The surface this binder covers is a mostly helical patch on a type II toxin-antitoxin system RelE/ParE family toxin from Desulfuromonadia. Aromatic rings, leucines and a proline lie beside two arginines, with the toxin's N-terminal loop along one edge.

The target sequence: MASKYKNIRQTPTFIAAFSELRTHLREKSPVAYLALPSAMTTILDVIEKHPRAWPVKRKMLGGNQHEFHLAIVDLAYRRIHVRYYVDEDGICYLLTAWIDGQDEPNYIIQNH

The starting design, a 63-residue minibinder: MEDLSPAELAELLADAFFFQFENPSPDLEADDPDGDGAFSWESLRTNPSFRERVVRRYLEARR

This is the structural model for those sequences.
């Protein structure tokens, strides 16, 4: 993760999903691919400054309440979605990413 | 490369951005001329010298 994002971490499921998304867009939708750096910058800048600004759902897992946020921004003529989780120390874990027309990929939450 | 079209250059810049974003180089980020030490899409778009270093790193890694 770029050094300017001190409180953001990538997870294995995010790395896999984003790599597939990035590769797909590069091959199939060049306009969206060229917009992707700016879209990701917008999402991550907001998460770093205001980690709880994006809409949240709360879910009980293993007796603990978890907050799952969804960041959404325009990506040319589509929207990119990034699901992330904020832990008790304020560290944000990127869980998965997808674009309009796809189902949200599965992700795994690591125990701390 | 002198012979790249604008579209080819934009694609190369995006490729290099994601390579550096996913594989950060502390030395390259420390050399950011903006003085913050932070790699950014804005620095790639606006600083030719920094852009050249980031792109060269990507092309060398791709070989």
């Amino acid at each position: 993760m770029a050094s300017k994002y001190k409180n953001i971490r990538q997870t294995p499921t995010f790395i896999a999903a984003f790599s597939e998304l990035r590769t797909h867009l590069r091959e199939k939708s060049p306009v969206a691919y060229l917009a992707l750096p700016s879209a990701m910058t917008t999402i991550l800048d907001v998460i770093e400054k205001h980690p709880r600004a994006w809409p949240v759902k709360r879910k009980m897992l293993g007796g603990n309440q978890h907050e799952f946020h969804l960041a959404i921004v325009d990506l040319a003529y589509r929207r990119i979605h990034v699901r992330y989780y904020v832990d008790e120390d304020g560290i944000c874990y990127l869980l998965t990413a997808w674009i309009d027309g796809q189902d949200e990929p599965n992700y795994i939450i690591q125990n701390h | 490369m002198e012979d790249l079209s604008p579209a080819e250059l934009a694609e190369l810049l995006a490729d290099a951005f994601f390579f550096q974003f996913e594989n950060p180089s502390p030395d390259l980020e420390a050399d950011d001329p903006d003085g913050d030490g932070a790699f950014s899409w804005e620095s790639l778009r606006t600083n030719p010298s920094f852009r050249e270093r980031v792109v060269r790193r990507y092309l060398e890694a791709r070989r």

No affinity was measured here; the structures and outcomes are all computed predictions. Each trial mutated the running best, initially the starting design.

Trial 1 changed binder Glu29 to Gln and Ser40 to Tyr. Glu29, in the second helix, hydrogen-bonded to target Ser3, while Ser40, in a loop, grazed target Lys4. For predicted binding, the pair was detrimental. The variant could not be placed reliably on the target, leaving the cause unclear.

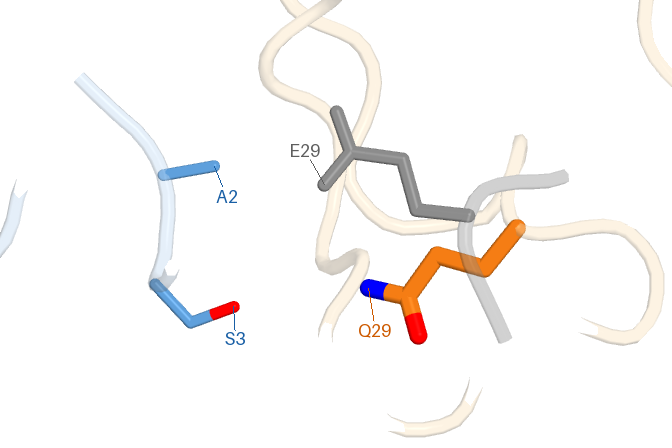
Glu29 to Gln near target Ala2 and Ser3, with the old side chain gray, the new one orange and target residues blue. These views use one predicted model apiece and draw its polar contacts as dashes; the text counts only contacts that most of the models share.

Trial 2 changed Asp15 to Thr in the binder's first helix, where the aspartate made a salt bridge with target Arg26 and a hydrogen bond to target Tyr33. The predicted result was a large loss relative to the running best. No trustworthy complex emerged, but short, neutral threonine probably could not serve both partners.

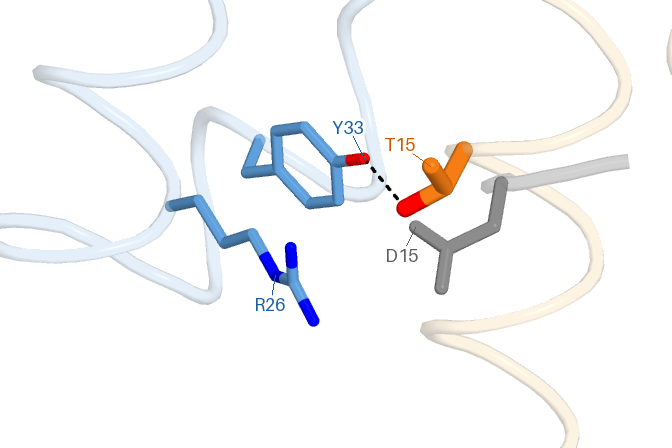
Asp15 to Thr beside target Arg26 and Tyr33.

Trial 3 combined Phe17 to Met with Trp41 to Leu. Both rings rested on target Pro37, and Trp41, in the third helix, also touched and hydrogen-bonded to target Ser38. Predicted affinity fell sharply. The binding geometry was uncertain, though proline often favors aromatic neighbors and leucine's side chain cannot hydrogen-bond.

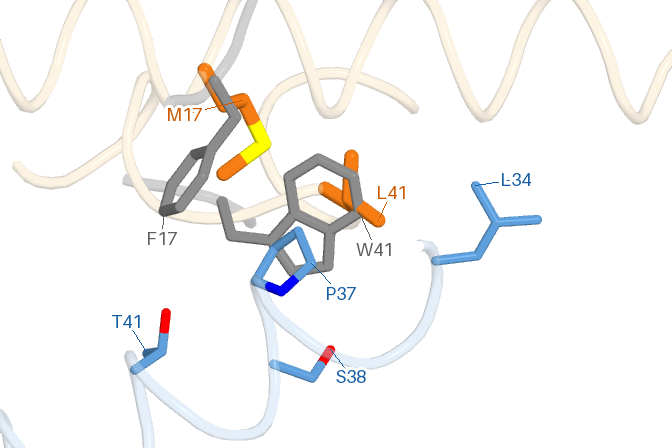
Phe17 to Met and Trp41 to Leu, overlaid on the earlier pose near target Pro37 and Ser38.

Trial 4 changed Asp15 to Asn and Glu22 to Gln, replacing the acids paired with target Arg26 and Arg22. The pair is worth a look because it severely impaired modelled binding. No dependable pose was found. Amides keep roughly the same shape, so lost charge is the likely cause, at either position or both.

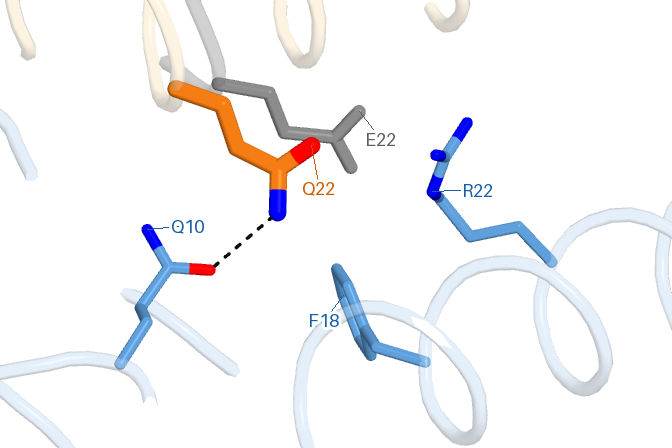
Glu22 to Gln near target Gln10, Phe18 and Arg22.

Trial 5 paired Phe18 to Glu with Trp41 to Met. The binder's Phe18 nestled among target Phe18, Arg22, Tyr33, Leu36 and Pro37, while Trp41 covered target Pro37 and Ser38. From what the model said, the pair likely diminished binding greatly. The complex was unresolved, but putting a charge in a largely oily pocket while removing two rings was plausibly costly.

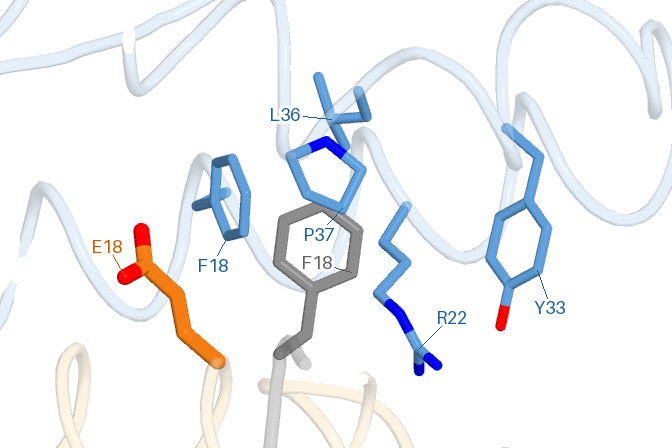
Binder Phe18 to Glu among target Phe18, Arg22, Tyr33, Leu36 and Pro37.

Trial 6 changed Phe17 to Met and Phe18 to Val, replacing neighboring rings that both met target Pro37. When it came to this pair, predicted binding got far worse, with no reliable placement. Both replacements are hydrophobic, which suggests that size or shape also mattered.

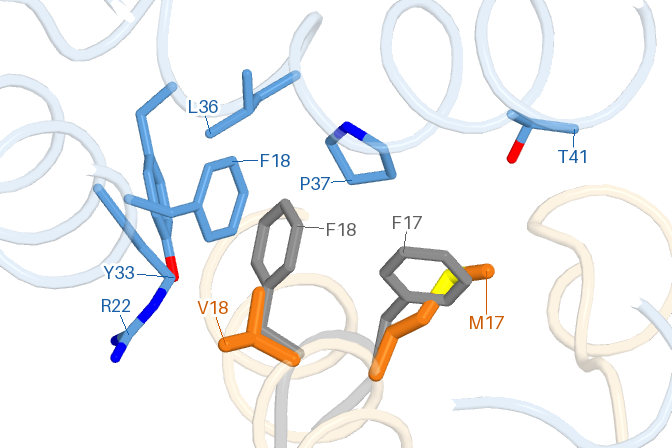
Phe17 to Met and Phe18 to Val, overlaid on the earlier pose near target Tyr33, Leu36 and Pro37.

Trial 7 changed Ala14 to Ser, where the binder's methyl group lay against target Tyr33. For computed binding, the mutation was highly detrimental. There was no credible pose to inspect, but the hydroxyl may have been awkward to bury in nonpolar surroundings.

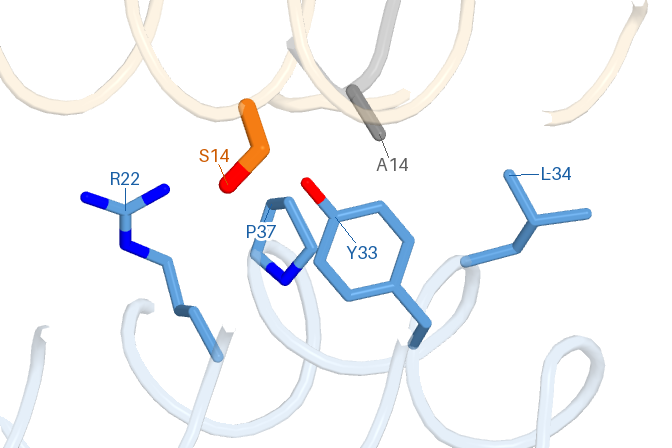
Ala14 to Ser near target Tyr33, Leu34 and Pro37.

Trial 8 combined Phe21 to Asp with Glu29 to Asp. Phe21 touched target Met1, Ala2, Tyr5 and Leu44, and Glu29 reached target Ser3. The result was a large predicted loss against the running best, and the pose was uncertain. An acid probably suited the first site poorly, though the shorter reach at 29 may have contributed.

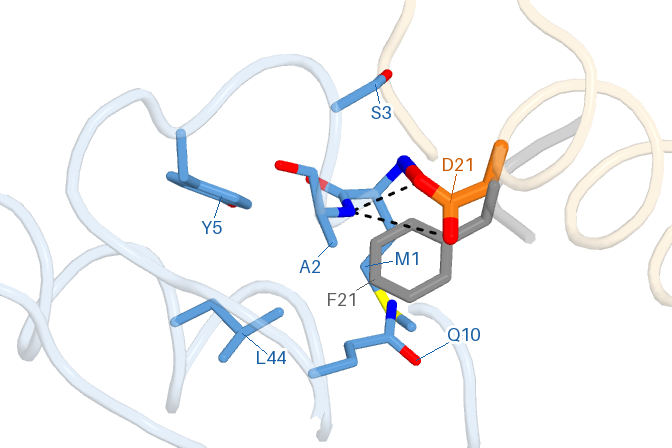
Phe21 to Asp near target Met1, Ala2, Tyr5 and Leu44.

Trial 9 changed Glu22 to Asp, shortening the binder's salt-bridge partner for target Arg22. Predicted affinity rose sharply, and this became the running best. The bridge remained, while binder Phe21 gained contact with target Phe18 and a backbone-to-backbone hydrogen bond with target Met1. The shorter acid may have let this part of the helix settle more snugly.

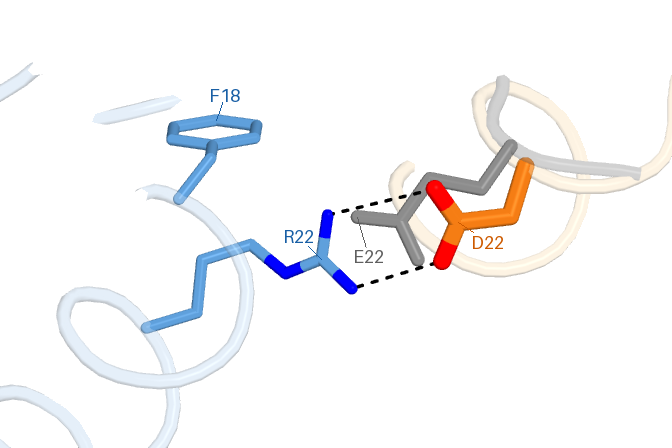
Glu22 to Asp beside target Phe18 and Arg22.

Trial 10 changed Asp22 to Glu and Glu29 to Asp. Asp22 paired with target Arg22, while Glu29 touched target Ala2 and hydrogen-bonded to the backbone of target Ser3. This pair deserves a look because it greatly impaired predicted binding. The salt bridge survived, but binder Phe21 lost its new contacts and Asp29 touched target Ser3 without a hydrogen bond. Side-chain length may have mattered at both sites.

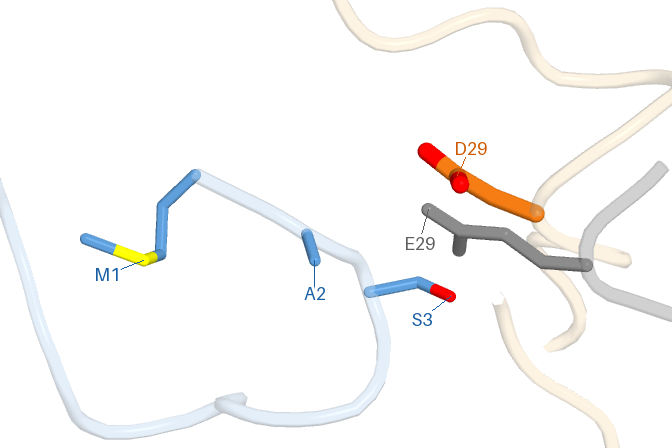
Glu29 to Asp near target Met1, Ala2 and Ser3.

Trial 11 changed Glu11 to Leu and Ala14 to Val in the first helix. Glu11 leaned on target Arg26 in a salt bridge, and Ala14 touched target Tyr33. According to the model, the pair likely enhanced binding, and both mutations were carried forward. Each new side chain met target Tyr33 and Leu34, and Val14 also reached target Pro37. Their combined hydrophobic packing apparently outweighed the lost bridge.

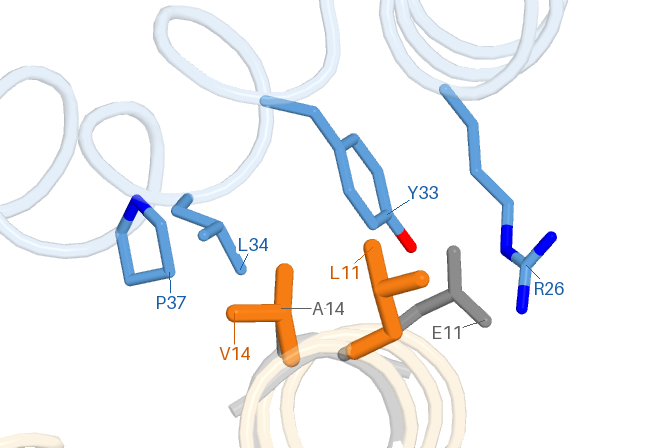
Glu11 to Leu and Ala14 to Val near target Arg26, Tyr33, Leu34 and Pro37.

Trial 12 made Asp22 to Glu alone, opposite target Arg22. With this mutation, predicted binding got worse. The bridge persisted, but binder Phe18 lost target Tyr33, and binder Phe21 lost target Phe18 and its hydrogen bond to target Met1. Again, the acid's length seemed to affect how its neighbors fitted.

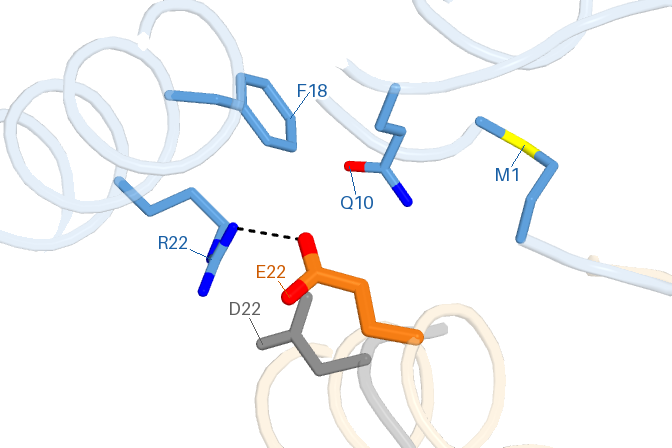
Asp22 to Glu near target Met1, Phe18 and Arg22.

Trial 13 combined Phe21 to Leu with Asp22 to Glu. Phe21 touched target Met1, Phe18 and Leu44, next to the bridge between Asp22 and target Arg22. For predicted binding, the pair was about neutral, so the running best stood. Glu22 kept the bridge, and Leu21 met target Met1, Tyr5 and Leu44, with a backbone hydrogen bond to target Ala2. Contacts shifted elsewhere too, with binder Phe18 trading target Tyr33 for Met40. Leucine may have allowed a fit that offset the longer acid.

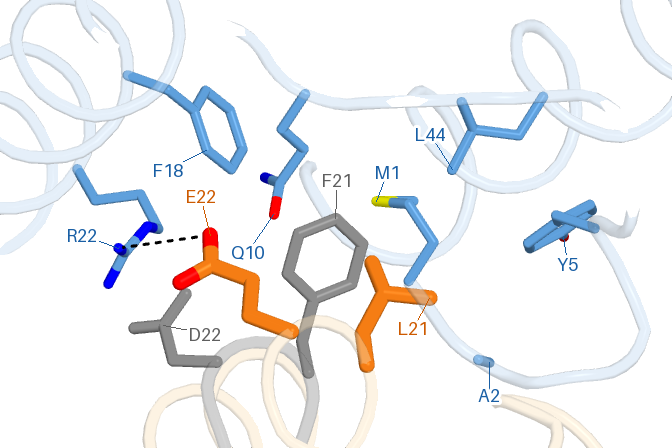
Phe21 to Leu and Asp22 to Glu near target Met1, Ala2, Tyr5, Arg22 and Leu44.

Trial 14 changed Asp15 to Glu and Trp41 to Phe. Asp15 linked target Arg26 and Tyr33, and Trp41 lay over target Pro37 and Ser38. The computed result was a large loss relative to the running best. Glu15 kept the salt bridge and Phe41 kept the proline contact, but both hydrogen bonds vanished, and binder Ala10 and Leu11 lost target Leu34. Either conservative swap could have disturbed a precise fit.

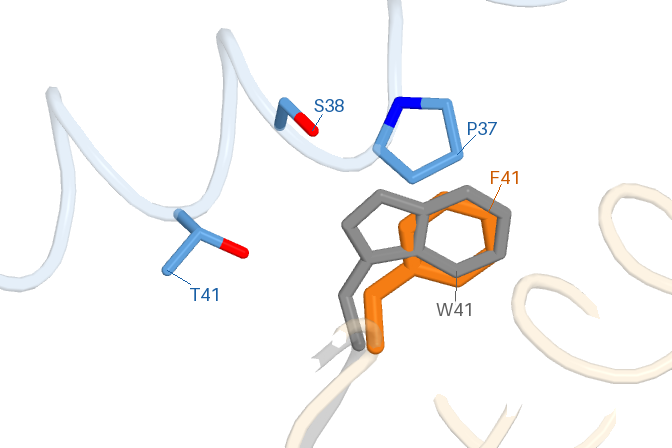
Trp41 to Phe beside target Pro37, Ser38 and Thr41.

Trial 15 paired Phe21 to Leu with Glu42 to Arg. Phe21 sat against target Met1, Phe18 and Leu44, whereas Glu42, in the third helix, had no lasting contact. Predicted affinity fell. Leu21 only brushed target Arg22, and Arg42 brought a positive charge near target Lys4. Lost packing, repulsion or both could explain the drop.

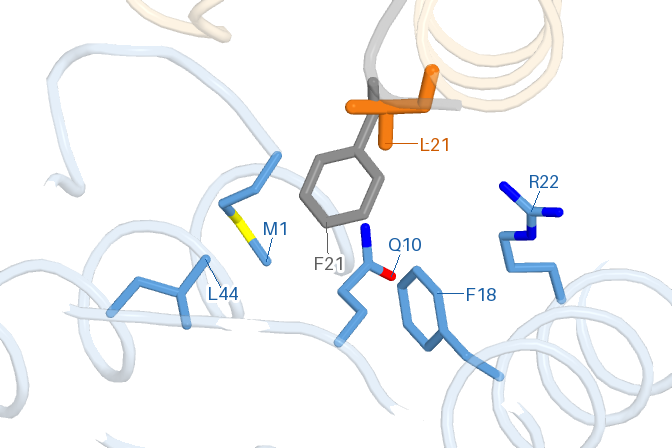
Phe21 to Leu near target Met1, Phe18, Arg22 and Leu44.

Trial 16 changed Ala30 to Arg at a second-helix position with no consistent target contact. It merits a look because it hardly moved predicted binding, and the running best stayed. Arginine found no partner either. Binder Phe21 lost its packing and hydrogen bond with target Met1, suggesting those contacts were not essential.

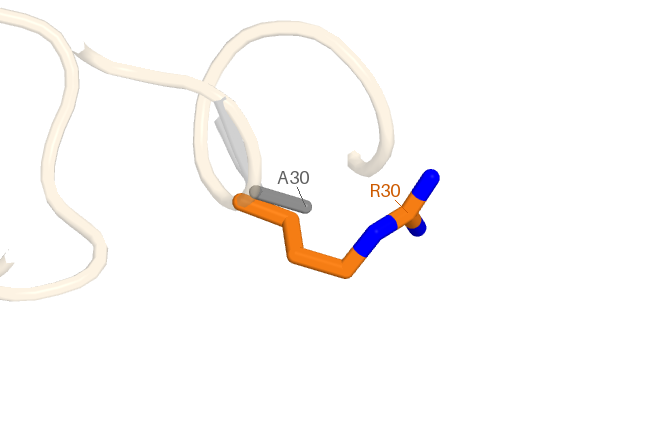
Ala30 to Arg, with no target residue close enough to draw.

Trial 17 changed Val14 to Glu, where valine rested against target Tyr33, Leu34 and Pro37. By the model's account, this likely diminished binding a great deal. Glutamate touched the same residues, but binder Leu11 lost target Leu34 and binder Phe21 lost its backbone hydrogen bond. As with serine, burying a polar group here was probably expensive.

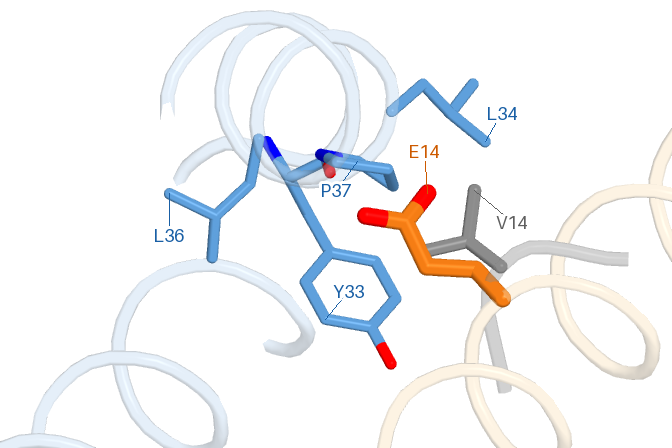
Val14 to Glu among target Tyr33, Leu34, Leu36 and Pro37.

The best design overall came from trial 11 and carried Glu11 to Leu, Ala14 to Val and Glu22 to Asp. Its predicted binding was far better than the starting design's, and its interface was modelled with confidence.

Its sequence: MEDLSPAELALLLVDAFFFQFDNPSPDLEADDPDGDGAFSWESLRTNPSFRERVVRRYLEARR

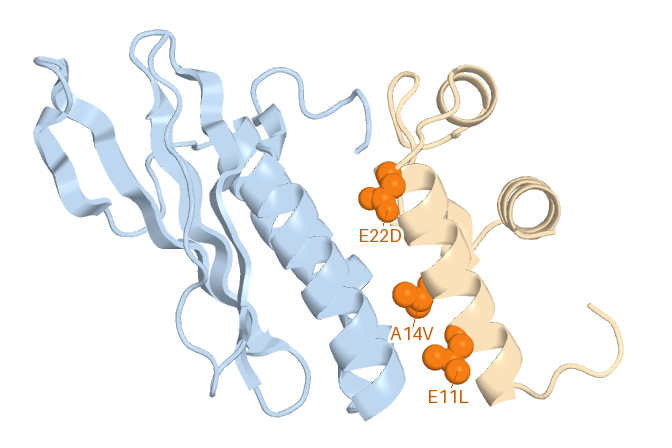
The final complex, with the target pale blue, the binder pale orange and side chains that differ from the start as orange spheres.

The predictions favor a binder whose first helix lays a hydrophobic face across the target. Leu11 and Val14 together cover target Tyr33 and Leu34, Phe17 and Phe18 set aromatic rings against target Pro37, and Phe21 reaches target Phe18 and Leu44. Leucine at 21 held level alongside Glu22, but not alongside Asp22 and Arg42.

Beside that face, the predictions favor short acids: Asp15 for target Arg26 and Tyr33, and Asp22 for target Arg22. They also support keeping Trp41 against target Pro37 and Ser38, and Glu29 within reach of target Ser3, although neither these nor the interface phenylalanines were mutated alone. They argue against polar side chains at binder position 14 and neutral ones at 15. On the weaker evidence of paired mutations, they also discourage acids at 18 or 21 and a positive charge near target Lys4.